# A minibinder for a Rhodococcus tyrosine recombinase

A tyrosine near the target's C-terminus marked this site, offering both an aromatic face and a hydrogen-bonding hydroxyl. The target was a tyrosine-type recombinase/integrase from Rhodococcus, possibly a single domain, and its partner was a 63-residue minibinder. All structures and outcomes here were computed, not measured.

Target sequence: MNLNELLERAGQQRELRDSTVASYKKFLSRIGVIDDTMSKEELELLLLDIQNINTRRSTAVAIRAVLGIKVKVPQGIPRRYVLPTENELRFALMQCKYETRGLLMMYGGLRLGEACAVTAKQLNGDRLMVDRQVLEFRQDGTNIVRLSPVKAGTGTVVVPEFLLPRIDALDSTDIPGHVRAAFHHWGRRHCIKLNPASLRHWHATWLLNRGVNIVAVSKQLRHSDPAITMRAYIDTNDDDIRKAFGSM

Starting binder: LRLRLDDPDSIVFIGFLLALDDEERDRFLARIDPDHEPEFDPDLDAEDDFDDDDLGFFGKFFR

Computed backbone of the complex, before any changes:
Amino acid sequence: MNLNELLERAGQQRELRDSTVASYKKFLSRIGVIDDTMSKEELELLLLDIQNINTRRSTAVAIRAVLGIKVKVPQGIPRRYVLPTENELRFALMQCKYETRGLLMMYGGLRLGEACAVTAKQLNGDRLMVDRQVLEFRQDGTNIVRLSPVKAGTGTVVVPEFLLPRIDALDSTDIPGHVRAAFHHWGRRHCIKLNPASLRHWHATWLLNRGVNIVAVSKQLRHSDPAITMRAYIDTNDDDIRKAFGSM
Amino acid sequence: LRLRLDDPDSIVFIGFLLALDDEERDRFLARIDPDHEPEFDPDLDAEDDFDDDDLGFFGKFFR
């Protein structure tokens, strides 16, 4: 069977979206699959040539779904992860129209939609009420933007003093897609990963490095389900206890 | 999988996992196991806030 016939069969049998079938066609065509004549071993060699691990895994899914061949996914060589520094994030955000939205995520742990919903009305002293978010989604081809209550519990966060005048100057909400696009633009220009996830990642890591316990960090990030399952992965050693005595 | 709070790379990984929403975290953990052959739909995974750099780097904790 040729590739188009295989794709049509897989789409019908699995009730796949047209976008999914188009993605499978793209991945299989890129590695030179034109029909069902390639062996498992040949397909696994083609996977090795794909440098991007996420693309490699997605191509393996397409092979399994369209060709019915269960291929092994070769592991990539680990790269050193570079979490941007505080200064790198701040410098890139200084260039951004939505700097204050970024600082709210970076220092308050807010989600993108929550940060976009902040105005001066949520500020009382140095405490910021996080009770609402801007939702953005597509419905029937239309982009919908709506101010809504937060999904996971209302809370307050303490914000750094330098943010207070910036928050007090906010008189309207922002659109999450516009903020995300601006962060992507300036992150690329500064050669750093600047997005809502990296800002919250930095915030969590920053708190952990200051000795804030993992349950408190989870509460600061306002998880709907506290990080109880994360505790199963954490190994506490005797040196943590000795350090507490040393600081007495 | 055991992560140590006195290891800087472990702290970065814990921070990463905490920054993900619960559903994104579950999807990330399901995809990162090198011995696991995950079945995932590209439509379900297309908008995750993690990428190949995250999977590649943090994969070392599962070896």
């Amino acid at each position: 069977m040729n590739l188009n016939e295989l794709l049509e069969r897989a789409g019908q049998q699995r009730e796949l979206r047209d976008s999914t079938v188009a993605s499978y066609k793209k991945f299989l065509s890129r590695i030179g699959v034109i029909d069902d004549t390639m062996s498992k071993e040949e397909l696994e060699l083609l996977l090795l040539d794909i440098q991007n691990i996420n693309t490699r895994r997605s191509t393996a899914v397409a092979i399994r779904a369209v060709l019915g061949i269960k291929v092994k996914v070769p592991q990539g060589i680990p790269r050193r992860y570079v979490l941007p520094t505080e200064n790198e994030l701040r410098f890139a955000l200084m260039q951004c129209k939505y700097e204050t939205r970024g600082l709210l995520m970076m220092y308050g742990g807010l989600r993108l939609g929550e940060a976009c919903a902040v105005t001066a009305k949520q500020l009382n002293g140095d405490r910021l009420m996080v009770d609402r978010q801007v939702l953005e989604f597509r419905q029937d081809g239309t982009n919908i933007v709506r101010l809504s209550p937060v999904k996971a519990g209302t809370g307050t966060v303490v914000v750094p003093e330098f943010l207070l005048p910036r928050i007090d100057a906010l008189d309207s909400t922002d659109i999450p897609g516009h903020v995300r696009a601006a962060f992507h633009h300036w992150g690329r220009r500064h050669c750093i990963k600047l997005n809502p996830a990296s800002l919250r990642h930095w915030h969590a890591t920053w708190l952990l490095n200051r000795g804030v316990n993992i349950v408190a960090v989870s509460k600061q990030l306002r998880h709907s389900d506290p990080a109880i399952t994360m505790r199963a992965y954490i190994d506490t050693n005797d040196d943590d206890i000795r350090k507490a005595f040393g600081s007495m | 999988l055991r992560l140590r709070l006195d290891d800087p790379d472990s702290i970065v990984f814990i921070g990463f996992l905490l920054a993900l929403d619960d559903e994104e975290r579950d999807r990330f953990l399901a995809r990162i196991d090198p011995d696991h052959e995950p079945e995932f739909d590209p439509d379900l995974d297309a908008e995750d806030d993690f990428d190949d750099d995250d999977l590649g780097f943090f994969g070392k904790f599962f070896r």

Initially, binder Leu1 and Leu3 rested on that tyrosine, Tyr233. The binder's first helix covered a hydrophobic patch around target Leu208 and Ile214, while its acidic residues paired with target arginines and lysines. Each design was compared with the running best, at first the starting binder, and its mutations were carried forward only if predicted binding improved.

## Ile11Trp + Ala19Arg

With Ile11Trp + Ala19Arg in place, the binder was predicted to bind far worse. Ile11 had touched target Leu208, and Ala19 had sat against target Arg200 and His201. No reliable pose emerged. Both replacements added bulk, and the arginine may also have been repelled by target Arg200.

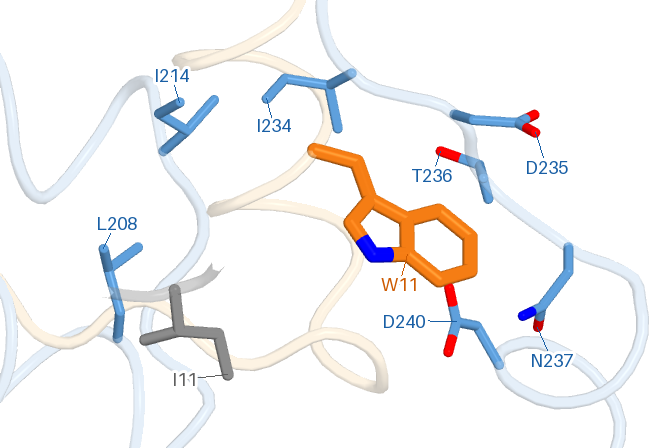
Ile11Trp overlaid on the earlier pose near target Leu208, Ile214 and Ile234, with the old side chain gray, the new one orange and target residues blue. In every panel, a dashed line is a polar contact in that particular model; a bond that most other predictions lack is treated as absent in the text.

## Phe16Leu + Asp21Glu

When Phe16Leu + Asp21Glu was applied, computed binding stayed about flat. Leu16 preserved the packing and backbone hydrogen bond with target His201, and Glu21 kept the salt bridge to target Arg111 while also leaning against it. Some contacts lapsed elsewhere, but these conservative exchanges appeared tolerated. Neither was kept.

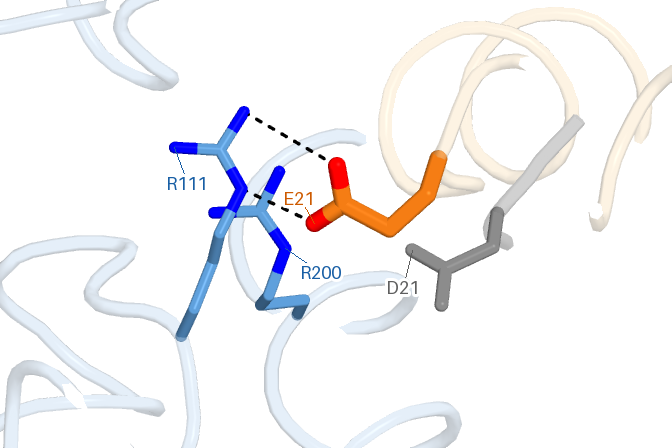
Asp21Glu beside target Arg111 and Arg200.

## Leu3Lys + Glu37Met

Following Leu3Lys + Glu37Met, predicted affinity decreased, and the binder could not be placed with confidence. Leu3 had lain against target Tyr233, with backbone hydrogen bonds to it and Asp235, while Glu37 had formed salt bridges with target Arg64 and Lys70. Adding charge at a nonpolar contact or removing it from an ionic one could each explain the decline.

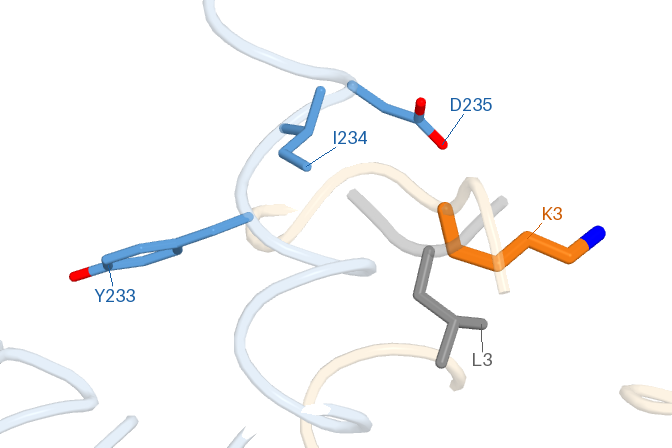
Leu3Lys beside target Tyr233, Ile234 and Asp235.

## Leu18Phe + Phe58Tyr

In modelled binding, the Leu18Phe + Phe58Tyr design was impaired. Leu18 had nestled among target Ile214, Val217, His223 and Met230, and Phe58 had met target Tyr81. The new pose was uncertain, but a rigid ring may have fitted the leucine's pocket poorly, or the added hydroxyl may have disturbed the aromatic pairing.

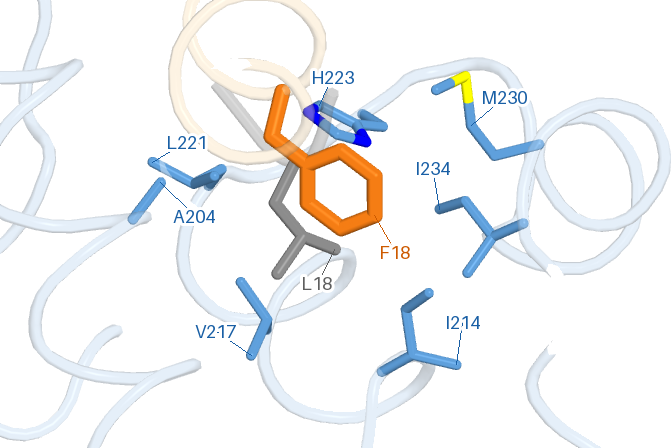
Leu18Phe among target Ile214, Val217, His223 and Met230.

## Leu18Val + Asp52Val

Carrying Leu18Val + Asp52Val, the binder was expected to bind far worse. Its placement was unresolved. Valine, shorter than leucine, probably underfilled the pocket around binder position 18. Asp52 had hydrogen-bonded to target Asn52 and the backbone of Asn54, which a hydrocarbon side chain cannot do.

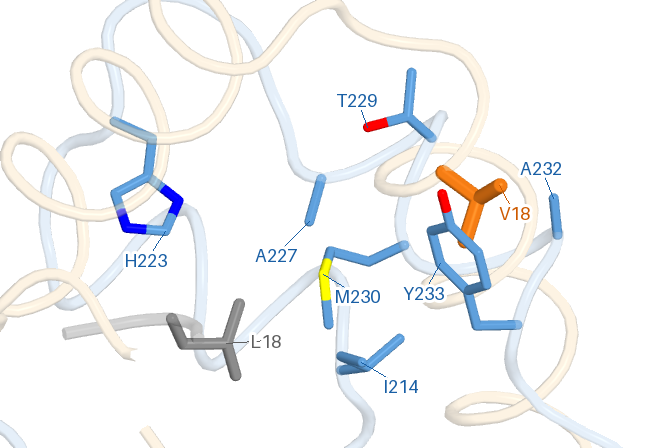
Leu18Val superimposed on the earlier pose near target Ile214, His223 and Met230.

## Leu29Phe + Asp52Thr

Once Leu29Phe + Asp52Thr was introduced, predicted binding dropped steeply, leaving no dependable pose. Leu29 had only grazed target Tyr233, so its contacts explained little. Threonine can form hydrogen bonds, but without a carboxylate it may have been a poor substitute for Asp52 beside target Asn52 and Asn54.

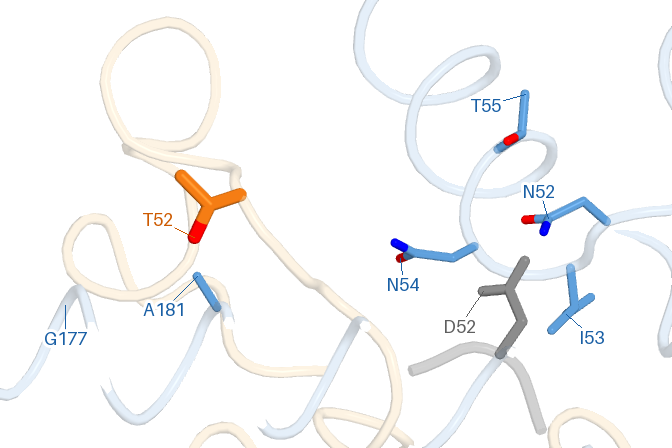
Asp52Thr overlaid on the earlier pose near target Asn52, Ile53 and Asn54.

## Leu55Tyr + Phe58Leu

In the case of Leu55Tyr + Phe58Leu, computed affinity decreased. Leu55 had brushed target Ile53 and Asn54, and Phe58 had rested on target Tyr81, but neither replacement held a consistent contact. The pose shifted, and binder Asp52 parted from target Asn52 and Ile53. Gains elsewhere, including binder Ile14 against target Met230, apparently did not compensate.

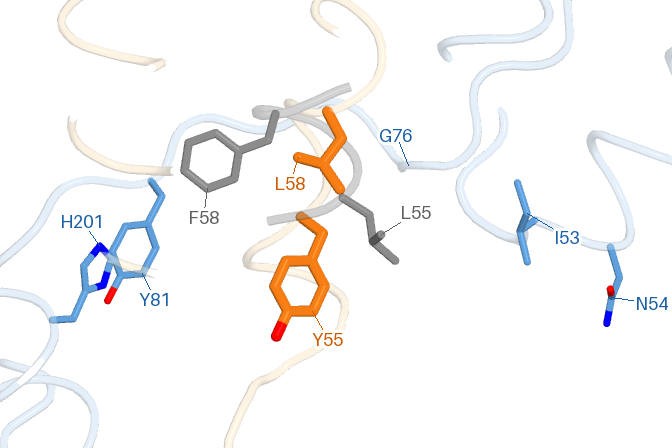
Leu55Tyr + Phe58Leu with target Ile53, Asn54 and Tyr81.

## Asp6Glu + Pro42Val

As for predicted binding, the Asp6Glu + Pro42Val design was improved, and it became the running best. Asp6 had hydrogen-bonded to target Asn237 and Pro42 had touched target Tyr24, yet neither successor engaged the target steadily. The binder moved, drawing its Leu5 and Ile14 off target Ile234. These contacts did not explain the gain, although replacing proline may have let the loop relax.

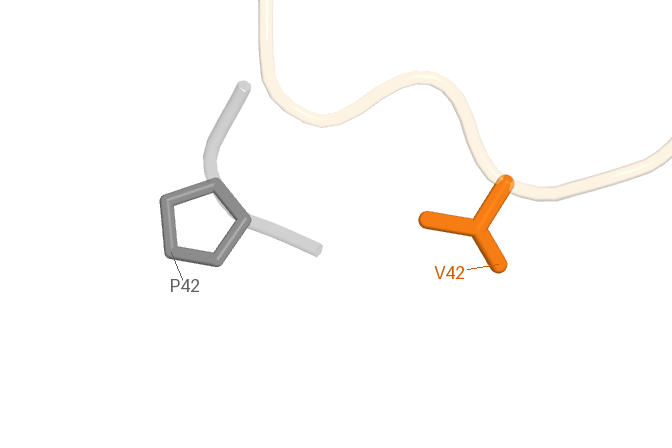
Pro42Val, with the old binder overlaid on the new pose and no target residue near enough to draw.

## Phe13Trp + Arg63Pro

With Phe13Trp + Arg63Pro added, the binder was modelled as binding worse. Neither aromatic residue at binder position 13 made a lasting target contact, and position 63 merely traded a glancing touch on target Ile77 for one on Lys70. Binder Asp52 even gained contact with target Asn54, so the interface offered no clear cause.

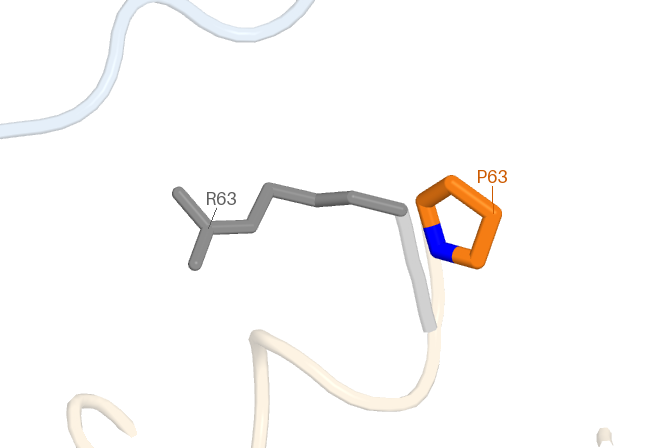
Arg63Pro, with the old binder superimposed on the new pose and no target residue within drawing range.

## Val12Thr + Ala46Glu

When Val12Thr + Ala46Glu was applied, predicted binding went down. Thr12 retained valine's packing against target Tyr81 and its backbone hydrogen bond to target His201, while binder position 46 had no stable partner before or after. The contacts left the loss unexplained. Possible costs were a partly buried hydroxyl or extra charge in an already acidic loop.

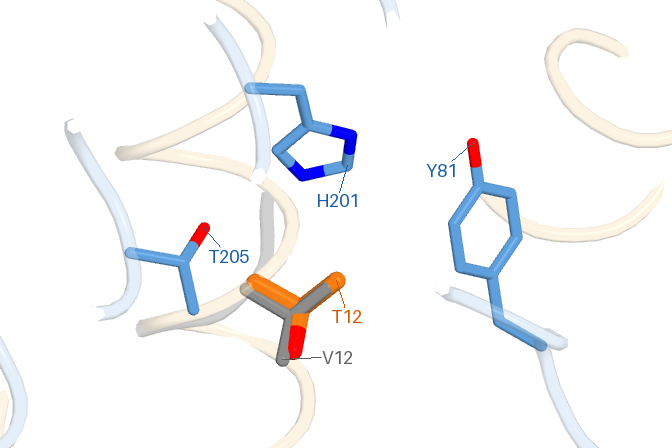
Val12Thr near target Tyr81, His201 and Thr205, with the old binder overlaid on the new pose.

## Asp49Trp + Phe57Leu

After Asp49Trp + Phe57Leu, expected affinity fell sharply. Trp49 still lay against target Ala197 but lacked aspartate's salt bridge to target Arg180. Phe57 had spanned target Pro78, Arg80 and Tyr81, whereas Leu57 reached only Tyr81. The missing charge pair, the reduced packing or both could have been responsible.

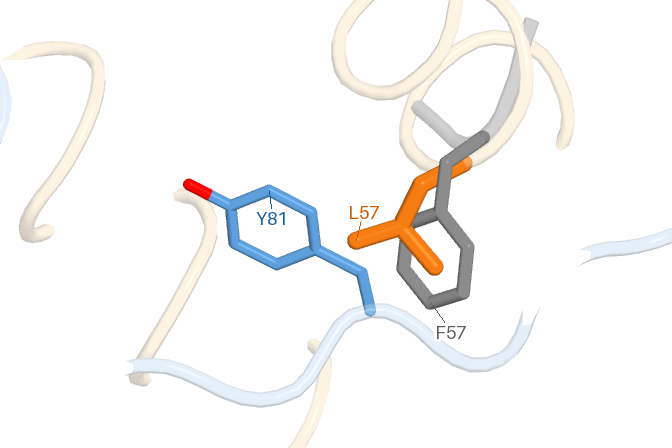
Phe57Leu beside target Tyr81, with the old binder laid over the new pose.

## Asp21Glu + Asp51Ala

In computed binding, the Asp21Glu + Asp51Ala design was impaired. Glu21 maintained the salt bridge to target Arg111, but Ala51 gave up the one to target Lys193. Because Asp21Glu had appeared harmless earlier, albeit in another combination, the lost charge at binder position 51 was the likelier cause.

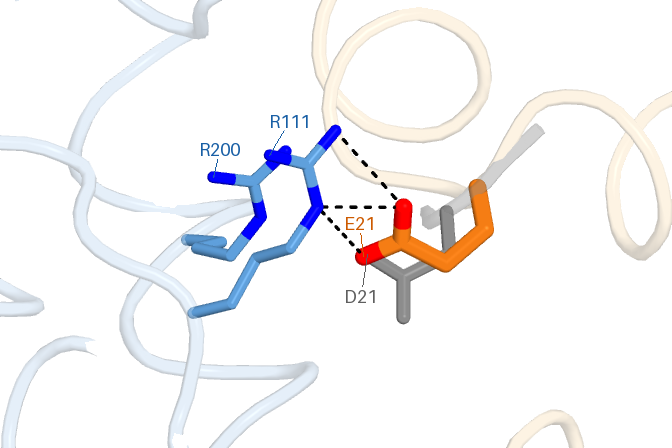
Asp21Glu with target Arg111 and Arg200.

## Leu18Thr + Glu23Tyr

With Leu18Thr + Glu23Tyr in place, the binder was predicted to bind far worse and found no convincing pose. In the running best, Leu18 contacted target Val217, Ser218, His223 and Thr229, whereas Glu23 scarcely reached target Lys151. A small, polar threonine plausibly filled that pocket badly, though the tyrosine could also have contributed.

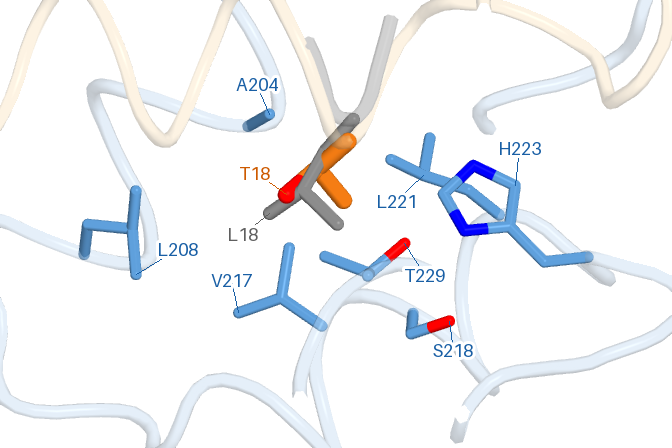
Leu18Thr overlaid on the earlier pose among target Val217, Ser218, His223 and Thr229.

## Leu29Trp + Asp51Tyr

On introduction of Leu29Trp + Asp51Tyr, modelled binding declined greatly. The resulting arrangement was uncertain, but tyrosine could not reproduce the salt bridge from Asp51 to target Lys193. Tryptophan may also have been too large where Leu29 had lightly touched target Tyr233.

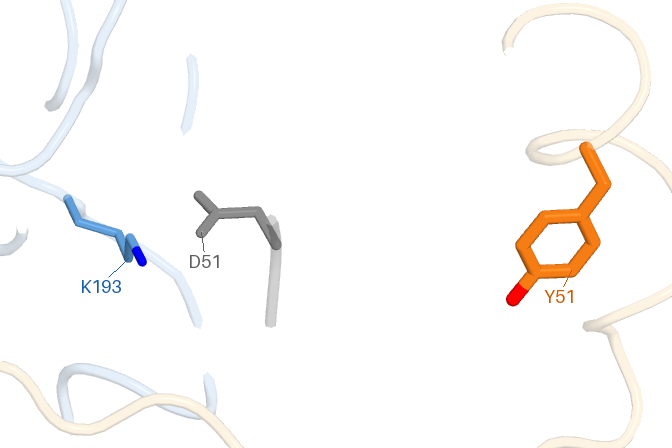
Asp51Tyr superimposed on the earlier pose beside target Lys193.

## Ile14Arg + Leu29Tyr

Following Ile14Arg + Leu29Tyr, predicted affinity decreased by a wide margin, and no trustworthy pose remained. Ile14 had packed against target Leu208 and Ile214, nonpolar neighbours that would offer a buried charge little compensation. An aromatic residue at binder position 29 again accompanied a large loss, although its own effect was not isolated.

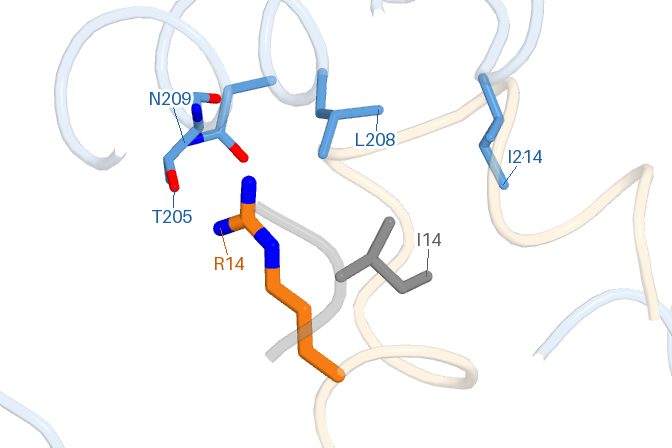
Ile14Arg overlaid on the earlier pose near target Leu208, Asn209 and Ile214.

## His36Tyr + Gly56Glu

In terms of predicted binding, the His36Tyr + Gly56Glu design was greatly improved, and it became the running best. His36 had lacked a steady partner, whereas Tyr36 settled against target Thr229. Gly56 had skimmed target Ile77, and Glu56 extended that light contact to target Ile53, Gln75 and Arg79.

Elsewhere, binder Ala30, Asp33 and Pro34 gained contacts with target Val61, Tyr233 and Arg64, respectively, while binder Asp22 lost its hydrogen bond to target Ser224. The new ring's packing, glutamate's greater helix propensity and its attraction to target Arg79 may all have helped, but neither mutation could be credited alone.

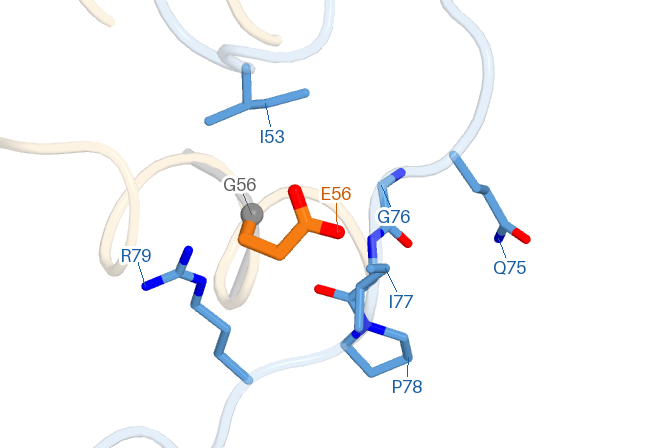
Gly56Glu near target Ile53, Gln75, Ile77 and Arg79, with the old binder overlaid on the new pose.

## Leu1Glu + Asp33Glu

Bearing Leu1Glu + Asp33Glu, the binder was expected to bind far worse and could not be positioned reliably. Both original residues had pressed against target Tyr233, and Asp33 had also hydrogen-bonded to it. Glu1 may have brought unwelcome charge to the ring, while the longer Glu33 may have misaligned the hydrogen bond.

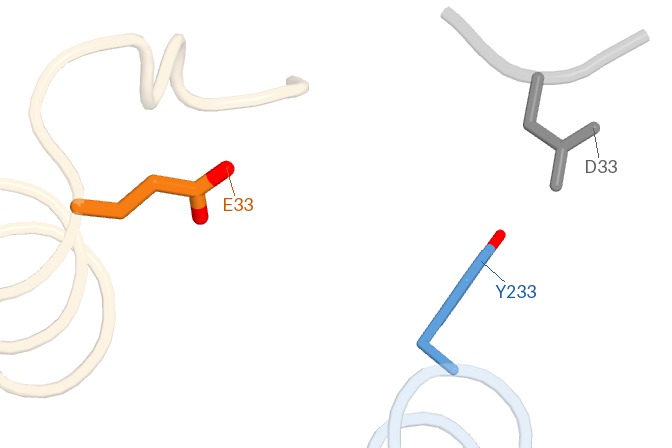
Asp33Glu laid over the earlier pose beside target Tyr233.

## Leu44Thr + Phe57Tyr

When Leu44Thr + Phe57Tyr was applied, computed binding went down sharply, with no well-defined pose. Leu44 had occupied a largely hydrophobic pocket of target Tyr24, Phe27, Ser58 and Val61, for which threonine was probably too short and polar. The hydroxyl added to Phe57 may also have upset its contact with target Tyr81.

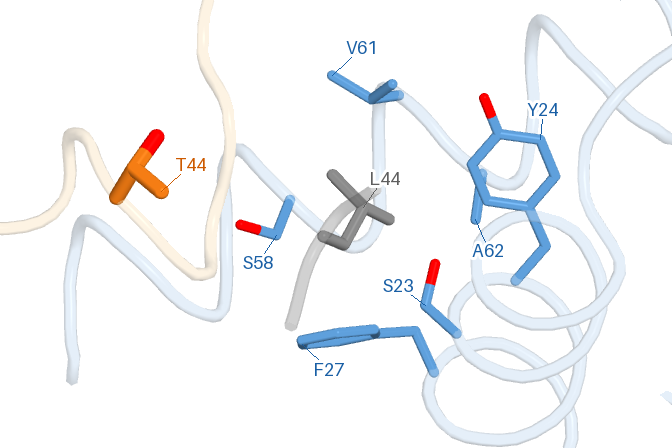
Leu44Thr overlaid on the earlier pose among target Tyr24, Phe27, Ser58 and Val61.

## Asp6Glu + His36Tyr + Pro42Val + Gly56Glu

The best design overall combined Asp6Glu + Pro42Val with His36Tyr + Gly56Glu. It was predicted to bind far better than the starting binder, and its interface was modelled with confidence.

Final binder: LRLRLEDPDSIVFIGFLLALDDEERDRFLARIDPDYEPEFDVDLDAEDDFDDDDLEFFGKFFR

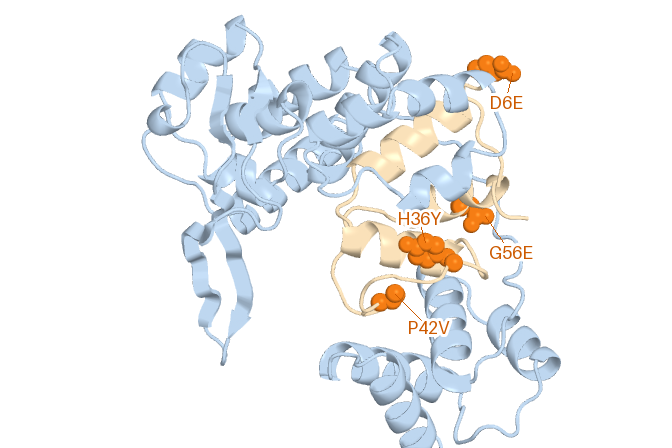
The whole final complex, with the target pale blue, the binder pale orange and the side chains that differ from the start as orange spheres.

## What this target wanted from a binder

The predictions favored aliphatic side chains in the target's hydrophobic patches: binder Ile11 and Ile14 at target Leu208, binder Leu18 at target Val217, and binder Leu44 at target Tyr24 and Phe27. Target Tyr233 was covered by binder Leu1, Leu3, Leu29 and Phe62 and hydrogen-bonded to binder Asp33. Target Tyr81 was best matched by binder Val12, Phe57 and Phe58.

Around these anchors, the predictions favored acidic residues. Binder Asp21, Asp49 and Asp51 paired with target Arg111, Arg180 and Lys193, respectively, and binder Asp52 hydrogen-bonded to target Asn52. Glutamate also appeared acceptable at binder position 21. The computed gains came from paired mutations at lightly engaged binder positions, Glu6 with Val42 and Tyr36 with Glu56.

Designs fared worse when they made hydrophobic anchors polar or charged, resized binder Leu18, enlarged binder Ile11 and Ala19, put an aromatic ring at binder position 29, or removed interacting carboxylates. Since mutations always came in pairs, each preference remained an inference, but together the predictions favored preserving the anchors and charge pairs while varying the positions around them.